The binder covers a mostly helical surface of a type II 3-dehydroquinate dehydratase from Lachnospiraceae. Two helical stretches and the strand between them present many charged side chains, interspersed with hydrophobic ones. Every structure and binding outcome here is predicted by computation, and none is measured in a laboratory.

Target sequence: MSKFLMLHGYGHDMMGKNPNGKHGSTTMEMLDDMLLKKAKELNVEVESFQNNDTKVVSDRIFSASAEFDGILFNPASWMDNGQDLCEALDKCTIPVLEIHLGNFNKKDTVTNVIAPHVTGILSGFGEQVYPLGLEVLNTYLKNR

Starting antibody Fv: VH: QVQLQQSGPELVKPGASVKISCKASGYSFLFYAISWVKQRPGEGPEWIGRIEPYTGITSSTGKFKDKATLTADKSSNTAYIHLSSLTSEDSAVYFCARDGYTRSFAYWGQGTTLTVSS VL: DIQMTQSPASLSASVGEAVTITCRLSENVGKKLAWYQQKQGKSPQLLVYRASYLAEGVPSRFSGSGSGTQFSLKINSLQPEDFGTYYCQHYKGDTRTFGGGTKLEIK

The predicted pose of the binder on its target:
């Protein structure tokens, strides 16, 4: 049975707690529930992790290849300034799918410091990037 | 596979202290908390507290704050509970469990029987 | 502390029957509620996590439901091996509390 790590990004522990915020009322717990439902449908396991300290997250990424078959990663603002994570991502021996709810490439100036260090990117489909991303990773492992 | 192996049974006199170990294997020890649970004969489980091995941060009920001290040794993947000033009320089975964000206590140690005999 | 009221405290039922155990909490825990089975002399075993997801190896005759402050565990088509004690437990935040237990005896 394949095991996946959902790696939530900076500030996601507070997602949905400001109703005027970027993601409305969607909480990290609601996204975790969507992932658990999808994992059951796919007959896979998913575990979630969130921490705002790049040193902790880097250590989690370093440990992940021995425990998981793939990582689903929404870096949030680390897309702009997450250079501290890049070494851990480069040493990762399992696929990493970067996800974003919105299409960040619609902005005039886009920097994604994480992008060169991941297997692929899924963006622009709202909350559905979470269960869809899990399916993408599962399909990728099946066909490799 | 995940395993939590606890130290063996303890027979101690009132007023003594005891340290029970819980050795973890088969997973990334630093990233899952370890919870400790007390169960007296004929009673339900009672949560003592938990420790996060990465940070050393502990949480516990007020009932156990002066009774139990939780520690973890990162190098040996072992969590410990230290119980002090033992009385007959401390006689119980003590369990460790991996305390997961998603699945709660999916993995338990085998339990350690503590007998405090006056 | 979150108070947890588990009912019934004891239950006797025949093989093949369905039973339901309930857990009420003094506080909203969202979906952070687990159910355990404990055989005499053994460690508790996880049956249900996140209110409704079965742990690995748990038979499909078990089901969990609920959210917030009220939760249920149902056992359909009761089997002889289901004898034991059942506990609910919340795991919201960094504290945990167990329910008082339900002792299930099979006729």
């Amino acid at each position: 049975m394949s095991k996946f790590l959902m790696l939530h990004g900076y500030g996601h522990d507070m997602m949905g707690k400001n109703p005027n915020g970027k993601h409305g009322s969607t909480t990290m717990e609601m996204l975790d529930d969507m992932l658990l439902k999808k994992a059951k449908e796919l007959n896979v396991e998913v575990e979630s992790f969130q921490n705002n300290d790049t040193k902790v997250v880097s250590d989690r990424i370093f440990s992940a290849s021995a425990e998981f078959d793939g990582i689903l990663f929404n870096p949030a603002s680390w897309m702009d300034n997450g250079q501290d994570l890049c070494e851990a991502l480069d040493k990762c021996t399992i696929p990493v799918l970067e996800i974003h709810l919105g299409n960040f490439n619609k902005k005039d100036t886009v920097t994604n410091v994480i992008a060169p260090h991941v297997t692929g990117i899924l963006s622009g489909f709202g909350e559905q990037v979470y269960p869809l991303g899990l399916e993408v990773l599962n399909t990728y492992l099946k066909n490799r | 596979q995940v395993q939590l192996q606890q130290s063996g049974p303890e027979l101690v006199k009132p007023g003594a202290s005891v340290k029970i170990s819980c050795k973890a294997s088969g997973y990334s020890f630093l990233f899952y908390a370890i919870s400790w649970v007390k169960q007296r004969p004929g009673e339900g489980p009672e949560w003592i507290g938990r420790i996060e091995p990465y940070t050393g941060i502990t949480s516990s009920t007020g009932k156990f704050k002066d009774k139990a001290t939780l520690t973890a040794d990162k190098s040996s993947n072992t969590a410990y509970i230290h119980l002090s000033s033992l009385t007959s009320e401390d006689s119980a089975v003590y369990f460790c469990a991996r305390d997961g964000y998603t699945r709660s206590f999916a993995y338990w140690g085998q339990g350690t029987t503590l007998t405090v005999s006056s | 502390d979150i108070q947890m009221t588990q009912s019934p405290a004891s239950l006797s039922a025949s093989v093949g029957e369905a039973v339901t155990i309930t857990c009420r909490l003094s506080e909203n825990v969202g979906k952070k509620l687990a159910w355990y089975q404990q055989k005499q002399g053994k460690s508790p075993q996880l049956l249900v996590y996140r209110a409704s997801y079965l742990a690995e190896g748990v038979p499909s005759r078990f089901s969990g439901s609920g959210s917030g402050t009220q939760f249920s565990l149902k056992i359909n088509s009761l089997q002889p091996e289901d004898f034991g004690t059942y506990y609910c437990q919340h795991y919201k935040g960094d504290t945990r509390t167990f329910g008082g237990g339900t002792k299930l005896e099979i006729k």

Numbering runs sequentially along each chain. Binder residues are marked VH or VL, and unmarked residues belong to the target. Each round mutates the reference, the best design so far.

## Round 1: The VH loops

Bearing VH Ser28 to Arg, VH Tyr32 to Trp, VH Tyr54 to Arg and VH Tyr101 to Leu, the binder is predicted to bind far less strongly. Four hydrogen-bonding residues are replaced: VH Ser28 pairs with Glu67, VH Tyr32 with Arg60 and Glu67, VH Tyr54 with Asp59, and VH Tyr101 with Asp32. The variant cannot be placed reliably, and no single mutation can be blamed.

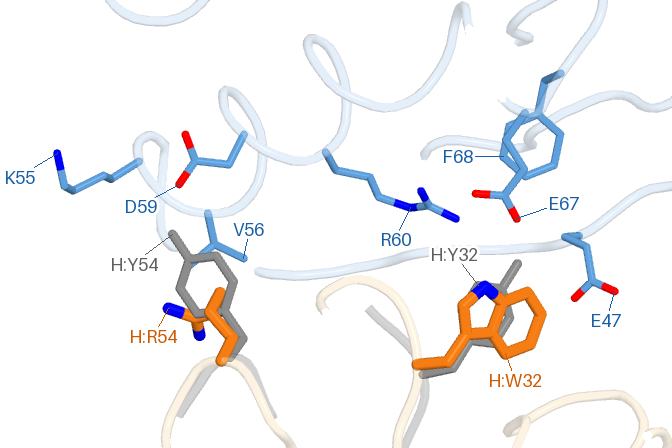
VH Tyr54 to Arg and VH Tyr32 to Trp are overlaid on the earlier pose, with old side chains gray, new ones orange, and target residues, including Asp59, Arg60 and Glu67, blue. Each close-up shows one of several predicted models, with close polar atoms joined by dashes; the text counts only contacts that most of the models share.

## Round 2: VH position 28

Here is the prediction for VH Ser28 to Tyr: it binds far worse. Serine hydrogen-bonds to Glu67, whereas the tyrosine variant has no dependable docked position. Both carry a hydroxyl, so bulk or reach is the likely problem.

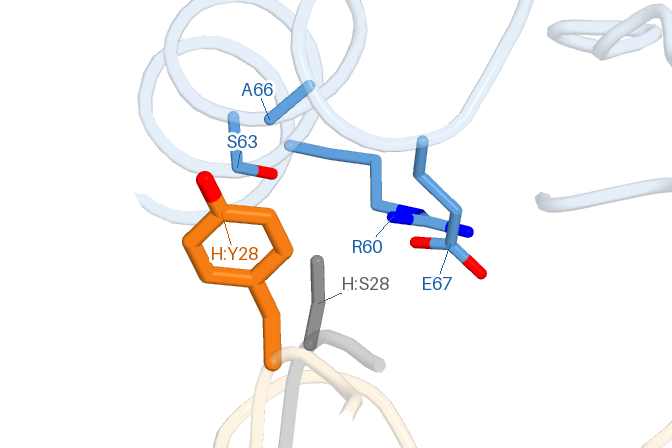
VH Ser28 to Tyr appears with target Arg60, Ser63 and Glu67.

## Round 3: CDR-H3 and two VL loops

By the model's reckoning, combining VH Asp99 to Glu, VH Gly100 to Thr, VL Lys32 to Trp and VL Tyr53 to Phe makes a stronger binder, which becomes the reference.

VL Trp32 lays its broad ring against Glu29, where lysine makes no lasting contact. VL Phe53 stays against Leu36 and Lys37 but gives up a hydrogen bond to the Lys37 backbone. VH Thr100 grazes Glu47, and neither acid at VH 99 steadily engages the target.

Elsewhere, VH Tyr32 gains a hydrogen bond to Glu47 and VH Tyr101 meets Met28, while VH Arg103 loses its Glu47 salt bridge and VL Arg50 leaves Leu36. The added packing may help, but the credit belongs to the set.

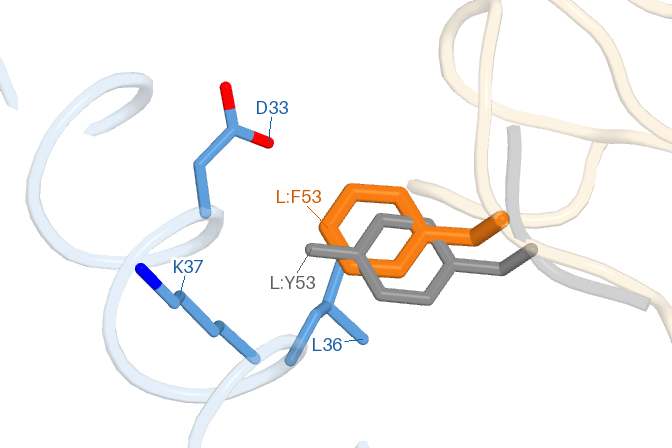
VL Tyr53 to Phe appears with target Asp33, Leu36 and Lys37.

## Round 4: CDR-H1 and CDR-L2

Carrying VH Ser28 to Gly, VH Tyr32 to Phe, VL Arg50 to Asn and VL Phe53 to Pro, the binder is expected to bind far less strongly. The mutations remove two hydroxyls, the salt bridge to Asp33, and the ring covering Leu36 and Lys37. Glycine and proline may also disturb the loops, though the modelled complex is too uncertain to tell.

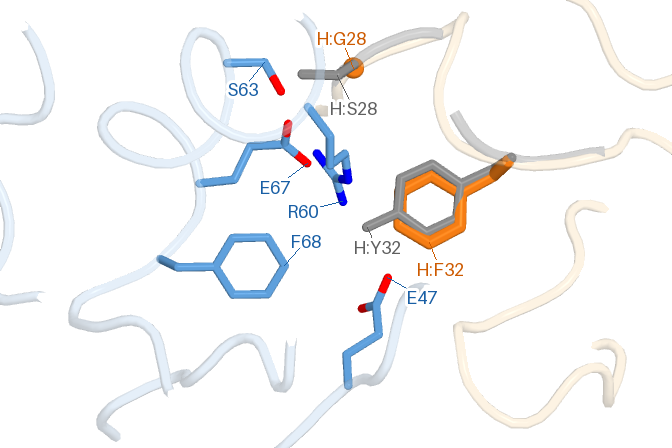
VH Tyr32 to Phe and VH Ser28 to Gly are overlaid on the earlier pose with target Glu47, Arg60 and Glu67.

## Round 5: Three aromatics and a leucine

With VH Phe31 to Ile, VH Tyr54 to Gly, VH Tyr101 to Leu and VL Leu54 to Asn, the forecast is far worse binding. In the reference, VH Phe31 rests on Phe49, Asp59 and Arg60, VH Tyr54 on Val56 and Asp59, and VH Tyr101 on Met28, while VL Leu54 only brushes Lys40. Losing three rings plausibly explains why no convincing complex emerges.

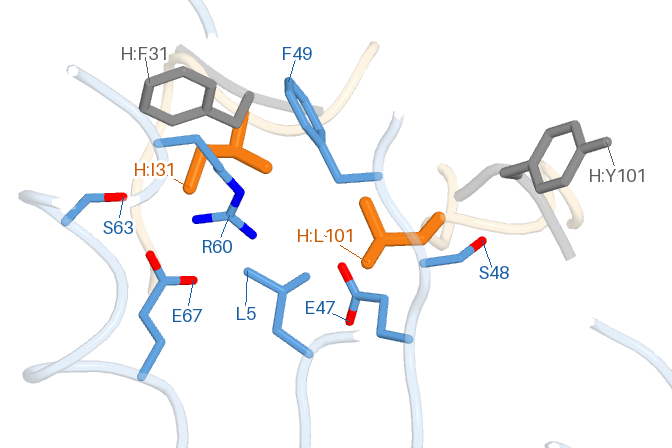
VH Phe31 to Ile and VH Tyr101 to Leu are overlaid on the earlier pose with target Ser48, Phe49 and Arg60.

## Round 6: Loops and framework

The model rates VH Ser28 to Lys, VL Tyr49 to Asp and VL Phe53 to Ile together as far weaker than the reference. Both VL rings normally contact Leu36, and aspartate is a poor partner for that hydrophobic side chain. Lysine could in principle pair with Glu67, as the serine does, but no trustworthy structure supports this.

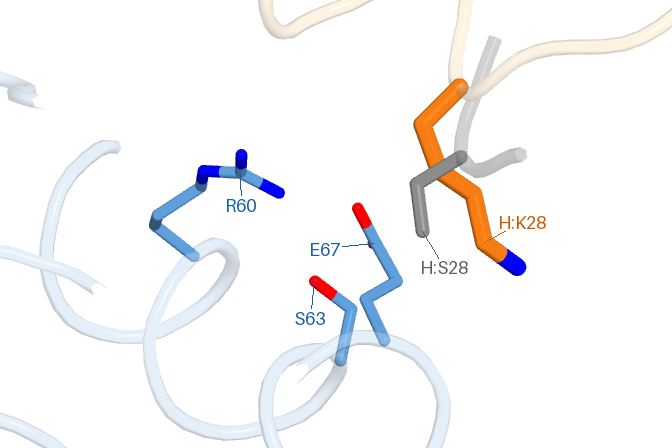
VH Ser28 to Lys appears with target Arg60, Ser63 and Glu67.

## Round 7: VL position 50

Bearing VL Arg50 to Leu, the binder has far lower predicted affinity. Leucine cannot replace arginine's salt bridge to Asp33, and the docking becomes uncertain. This lone mutation suggests that a positive charge matters opposite this acidic part of the helix.

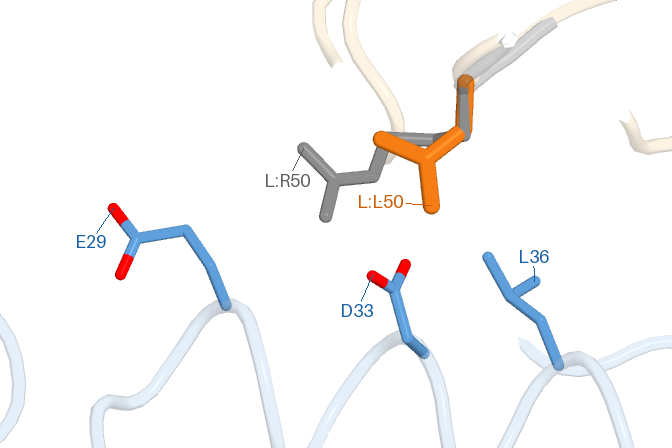
VL Arg50 to Leu is overlaid on the earlier pose with target Glu29, Asp33 and Leu36.

## Round 8: VH position 31

For VH Phe31 to Ala, the computed verdict is far worse binding. A methyl group cannot span Phe49, Asp59 and Arg60 as the ring does, and the variant finds no reliable placement. The ring probably serves as an anchor.

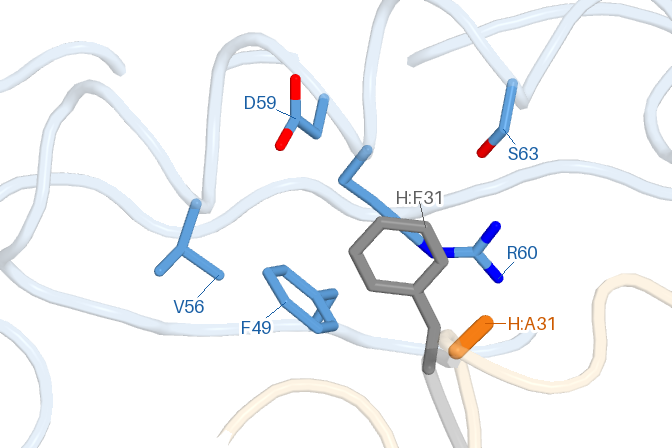
VH Phe31 to Ala is overlaid on the earlier pose with target Phe49, Asp59 and Arg60.

## Round 9: CDR-H3 and VL position 56

By the model's estimate, VH Tyr101 to Phe, VH Thr102 to Leu and VL Glu56 to Asp give a stronger binder, and all three carry forward.

VH Leu102 extends threonine's packing from Leu36 to Asp32 and Glu47, plausibly using the carbon portions of those acids. VH Phe101 stays on Met28, and both new VH residues make backbone hydrogen bonds to Glu47. VL Asp56 reaches Met1 but remains near the like-charged Glu45.

Meanwhile VH Thr100 hydrogen-bonds to Glu47, VH Tyr32 trades Glu47 for Glu67, and VH Phe31 adds Ser63. The three contributions cannot be separated here.

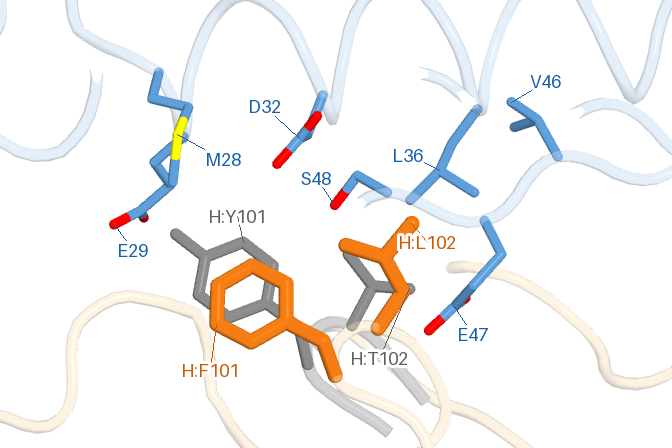
VH Thr102 to Leu and VH Tyr101 to Phe appear with target Met28, Asp32, Leu36 and Glu47.

## Round 10: Four loops

With VH Tyr27 to Lys, VH Tyr54 to Leu, VH Leu102 to Phe and VL Phe53 to Gly, the binder is predicted to bind far less strongly. VH Tyr27 only skims Glu67, but the other lost rings cover Val56, Asp59, Leu36 and Lys37. Phenylalanine might also crowd the VH 102 site, which remains a guess without a credible structure.

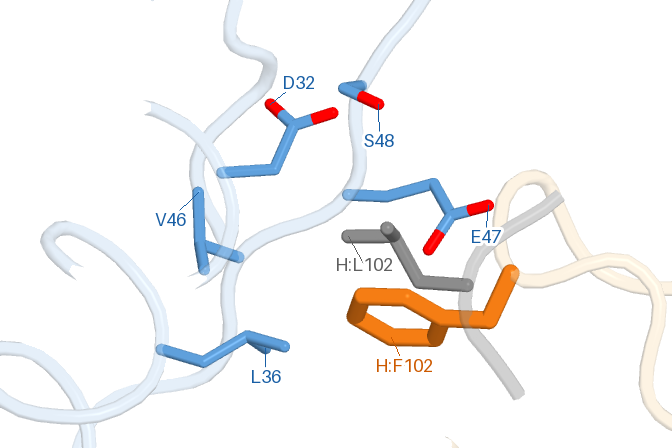
VH Leu102 to Phe is overlaid on the earlier pose with target Asp32, Leu36 and Glu47.

## Round 11: VL position 53

Here is the prediction for VL Phe53 to Tyr: it binds worse, so phenylalanine stays. Both rings lie against Leu36 and Lys37, so the contacts do not explain the difference. Perhaps the hydroxyl sheds water without gaining a partner.

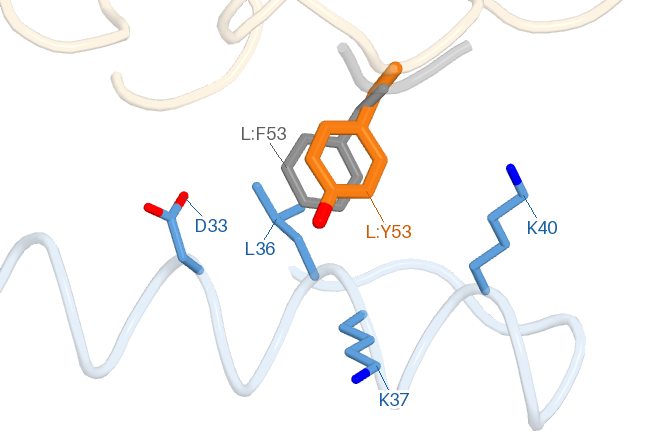
VL Phe53 to Tyr appears with target Asp33, Leu36, Lys37 and Lys40.

## Round 12: Three VH positions

The model judges VH Ser28 to Thr, VH Tyr54 to Phe and VH Arg103 to Lys together far weaker than the reference. Threonine adds a branch beside Glu67, and phenylalanine lacks the hydroxyl for bonding to Asp59. Lysine replaces an arginine that now engages both Glu47 and the Val46 backbone. Even these conservative swaps leave the docking unresolved, suggesting that at least one site needs precise geometry.

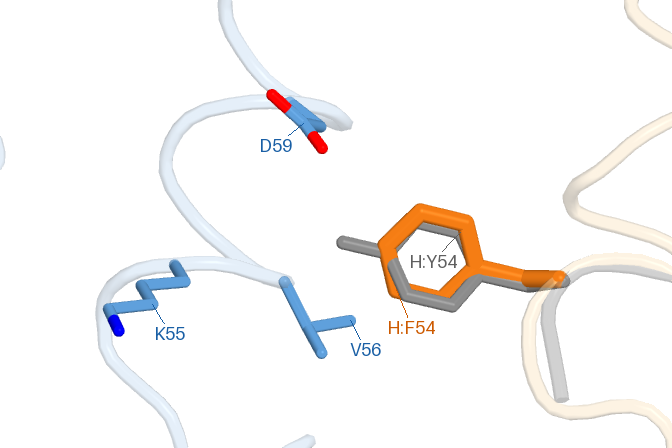
VH Tyr54 to Phe appears with target Lys55, Val56 and Asp59.

## Round 13: VH position 101

Bearing VH Phe101 to Lys, the binder is expected to bind far less strongly. Lysine merely grazes Ser48, giving up Met28 and the backbone hydrogen bond to Glu47. VH Arg103 also loses Val46 and Glu47, and VH Tyr32 its packing against Glu67. Despite nearby acids, this site seems to prefer a ring to a positive charge.

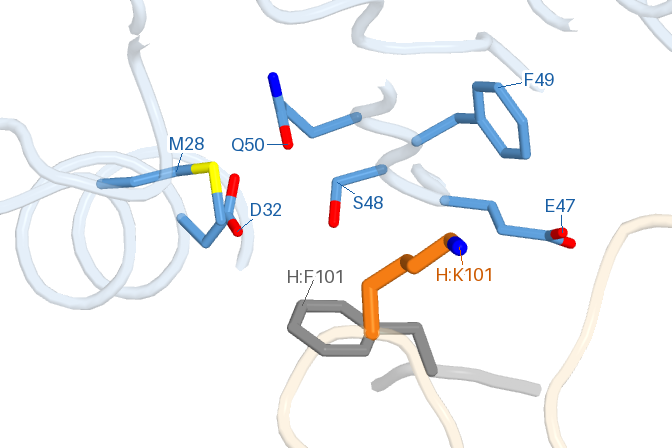
VH Phe101 to Lys appears with target Met28, Asp32, Glu47 and Ser48.

## Round 14: VL position 56

For VL Asp56 to Lys, computed binding is about the same, and the reference stands. A likely repulsion from Glu45 becomes a salt bridge, but the Met1 contact disappears. These effects may cancel, or the charge pair may simply be worth little.

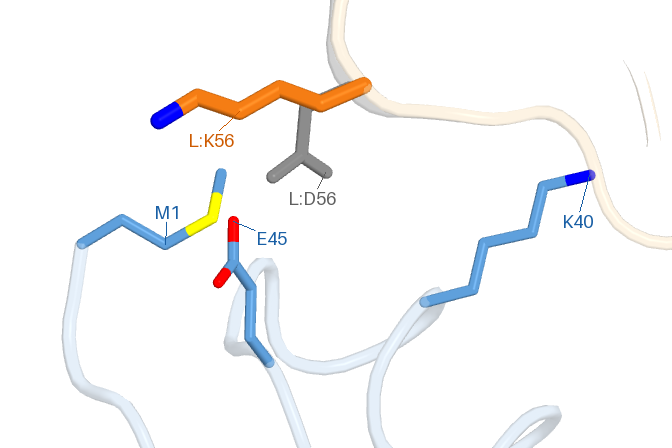
VL Asp56 to Lys appears with target Met1, Lys40 and Glu45.

## Round 15: VL position 55

By the model's reckoning, VL Ala55 to Gly is about as good a binder as the reference, and it is not kept. Only a faint touch on Lys40 is lost, so the methyl group apparently contributes little.

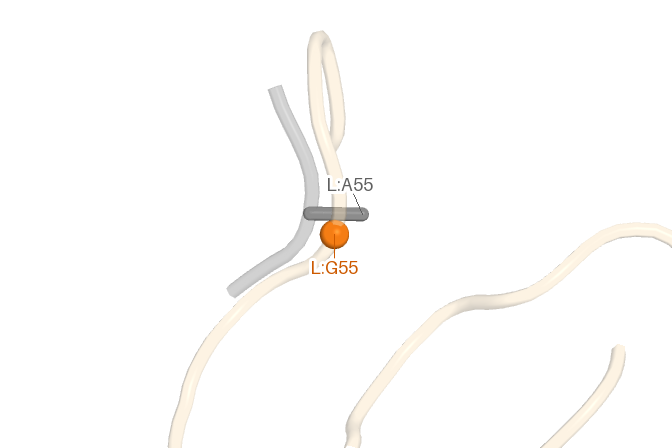
VL Ala55 to Gly appears with no target residue close enough to draw.

## Round 16: VH position 101 again

Carrying VH Phe101 to Tyr, the binder is predicted to bind more strongly and becomes the reference. Tyrosine keeps Met28 but loses the backbone hydrogen bond to Glu47, so the contacts do not account for the gain. This reversal suggests that round 9 owes its improvement to one or both of its other mutations.

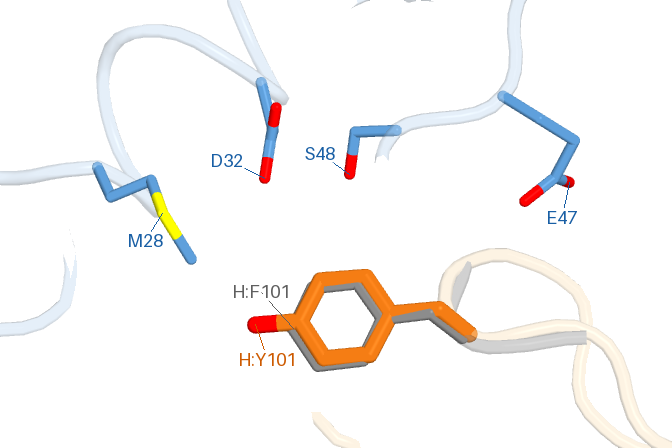
VH Phe101 to Tyr appears with target Met28, Asp32, Glu47 and Ser48.

## The resulting design

The round 16 design is the best overall, predicted to bind far better than the start, with a confidently modelled interface. Its changed residues are VH Glu99, VH Thr100, VH Leu102, VL Trp32, VL Phe53 and VL Asp56.

Final sequence: VH: QVQLQQSGPELVKPGASVKISCKASGYSFLFYAISWVKQRPGEGPEWIGRIEPYTGITSSTGKFKDKATLTADKSSNTAYIHLSSLTSEDSAVYFCARETYLRSFAYWGQGTTLTVSS VL: DIQMTQSPASLSASVGEAVTITCRLSENVGKWLAWYQQKQGKSPQLLVYRASFLADGVPSRFSGSGSGTQFSLKINSLQPEDFGTYYCQHYKGDTRTFGGGTKLEIK

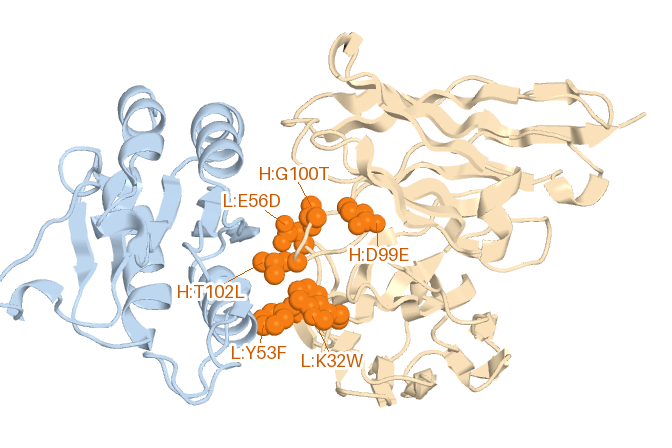
The whole final complex shows the target in pale blue and the binder in pale orange, with side chains that differ from the start as orange spheres.

The predictions favor aromatic packing supported by well-placed polar groups. Single mutations support phenylalanine at VH 31 against Phe49, tyrosine at VH 101 against Met28, and phenylalanine at VL 53 against Leu36 and Lys37. They also support a small serine at VH 28 for Glu67 and arginine at VL 50, which finally bridges both Glu29 and Asp33.

Evidence for VH Tyr32, VH Tyr54, VH Thr100, VH Leu102, VH Arg103, VL Trp32 and VL Tyr49 is less direct, resting on contacts and grouped mutations. VL 55 and VL 56 each tolerate the single swap tried.

The predictions argue against removing interface rings, enlarging VH 28, neutralizing VL 50, or trading packing for a positive charge merely because the target surface is acidic.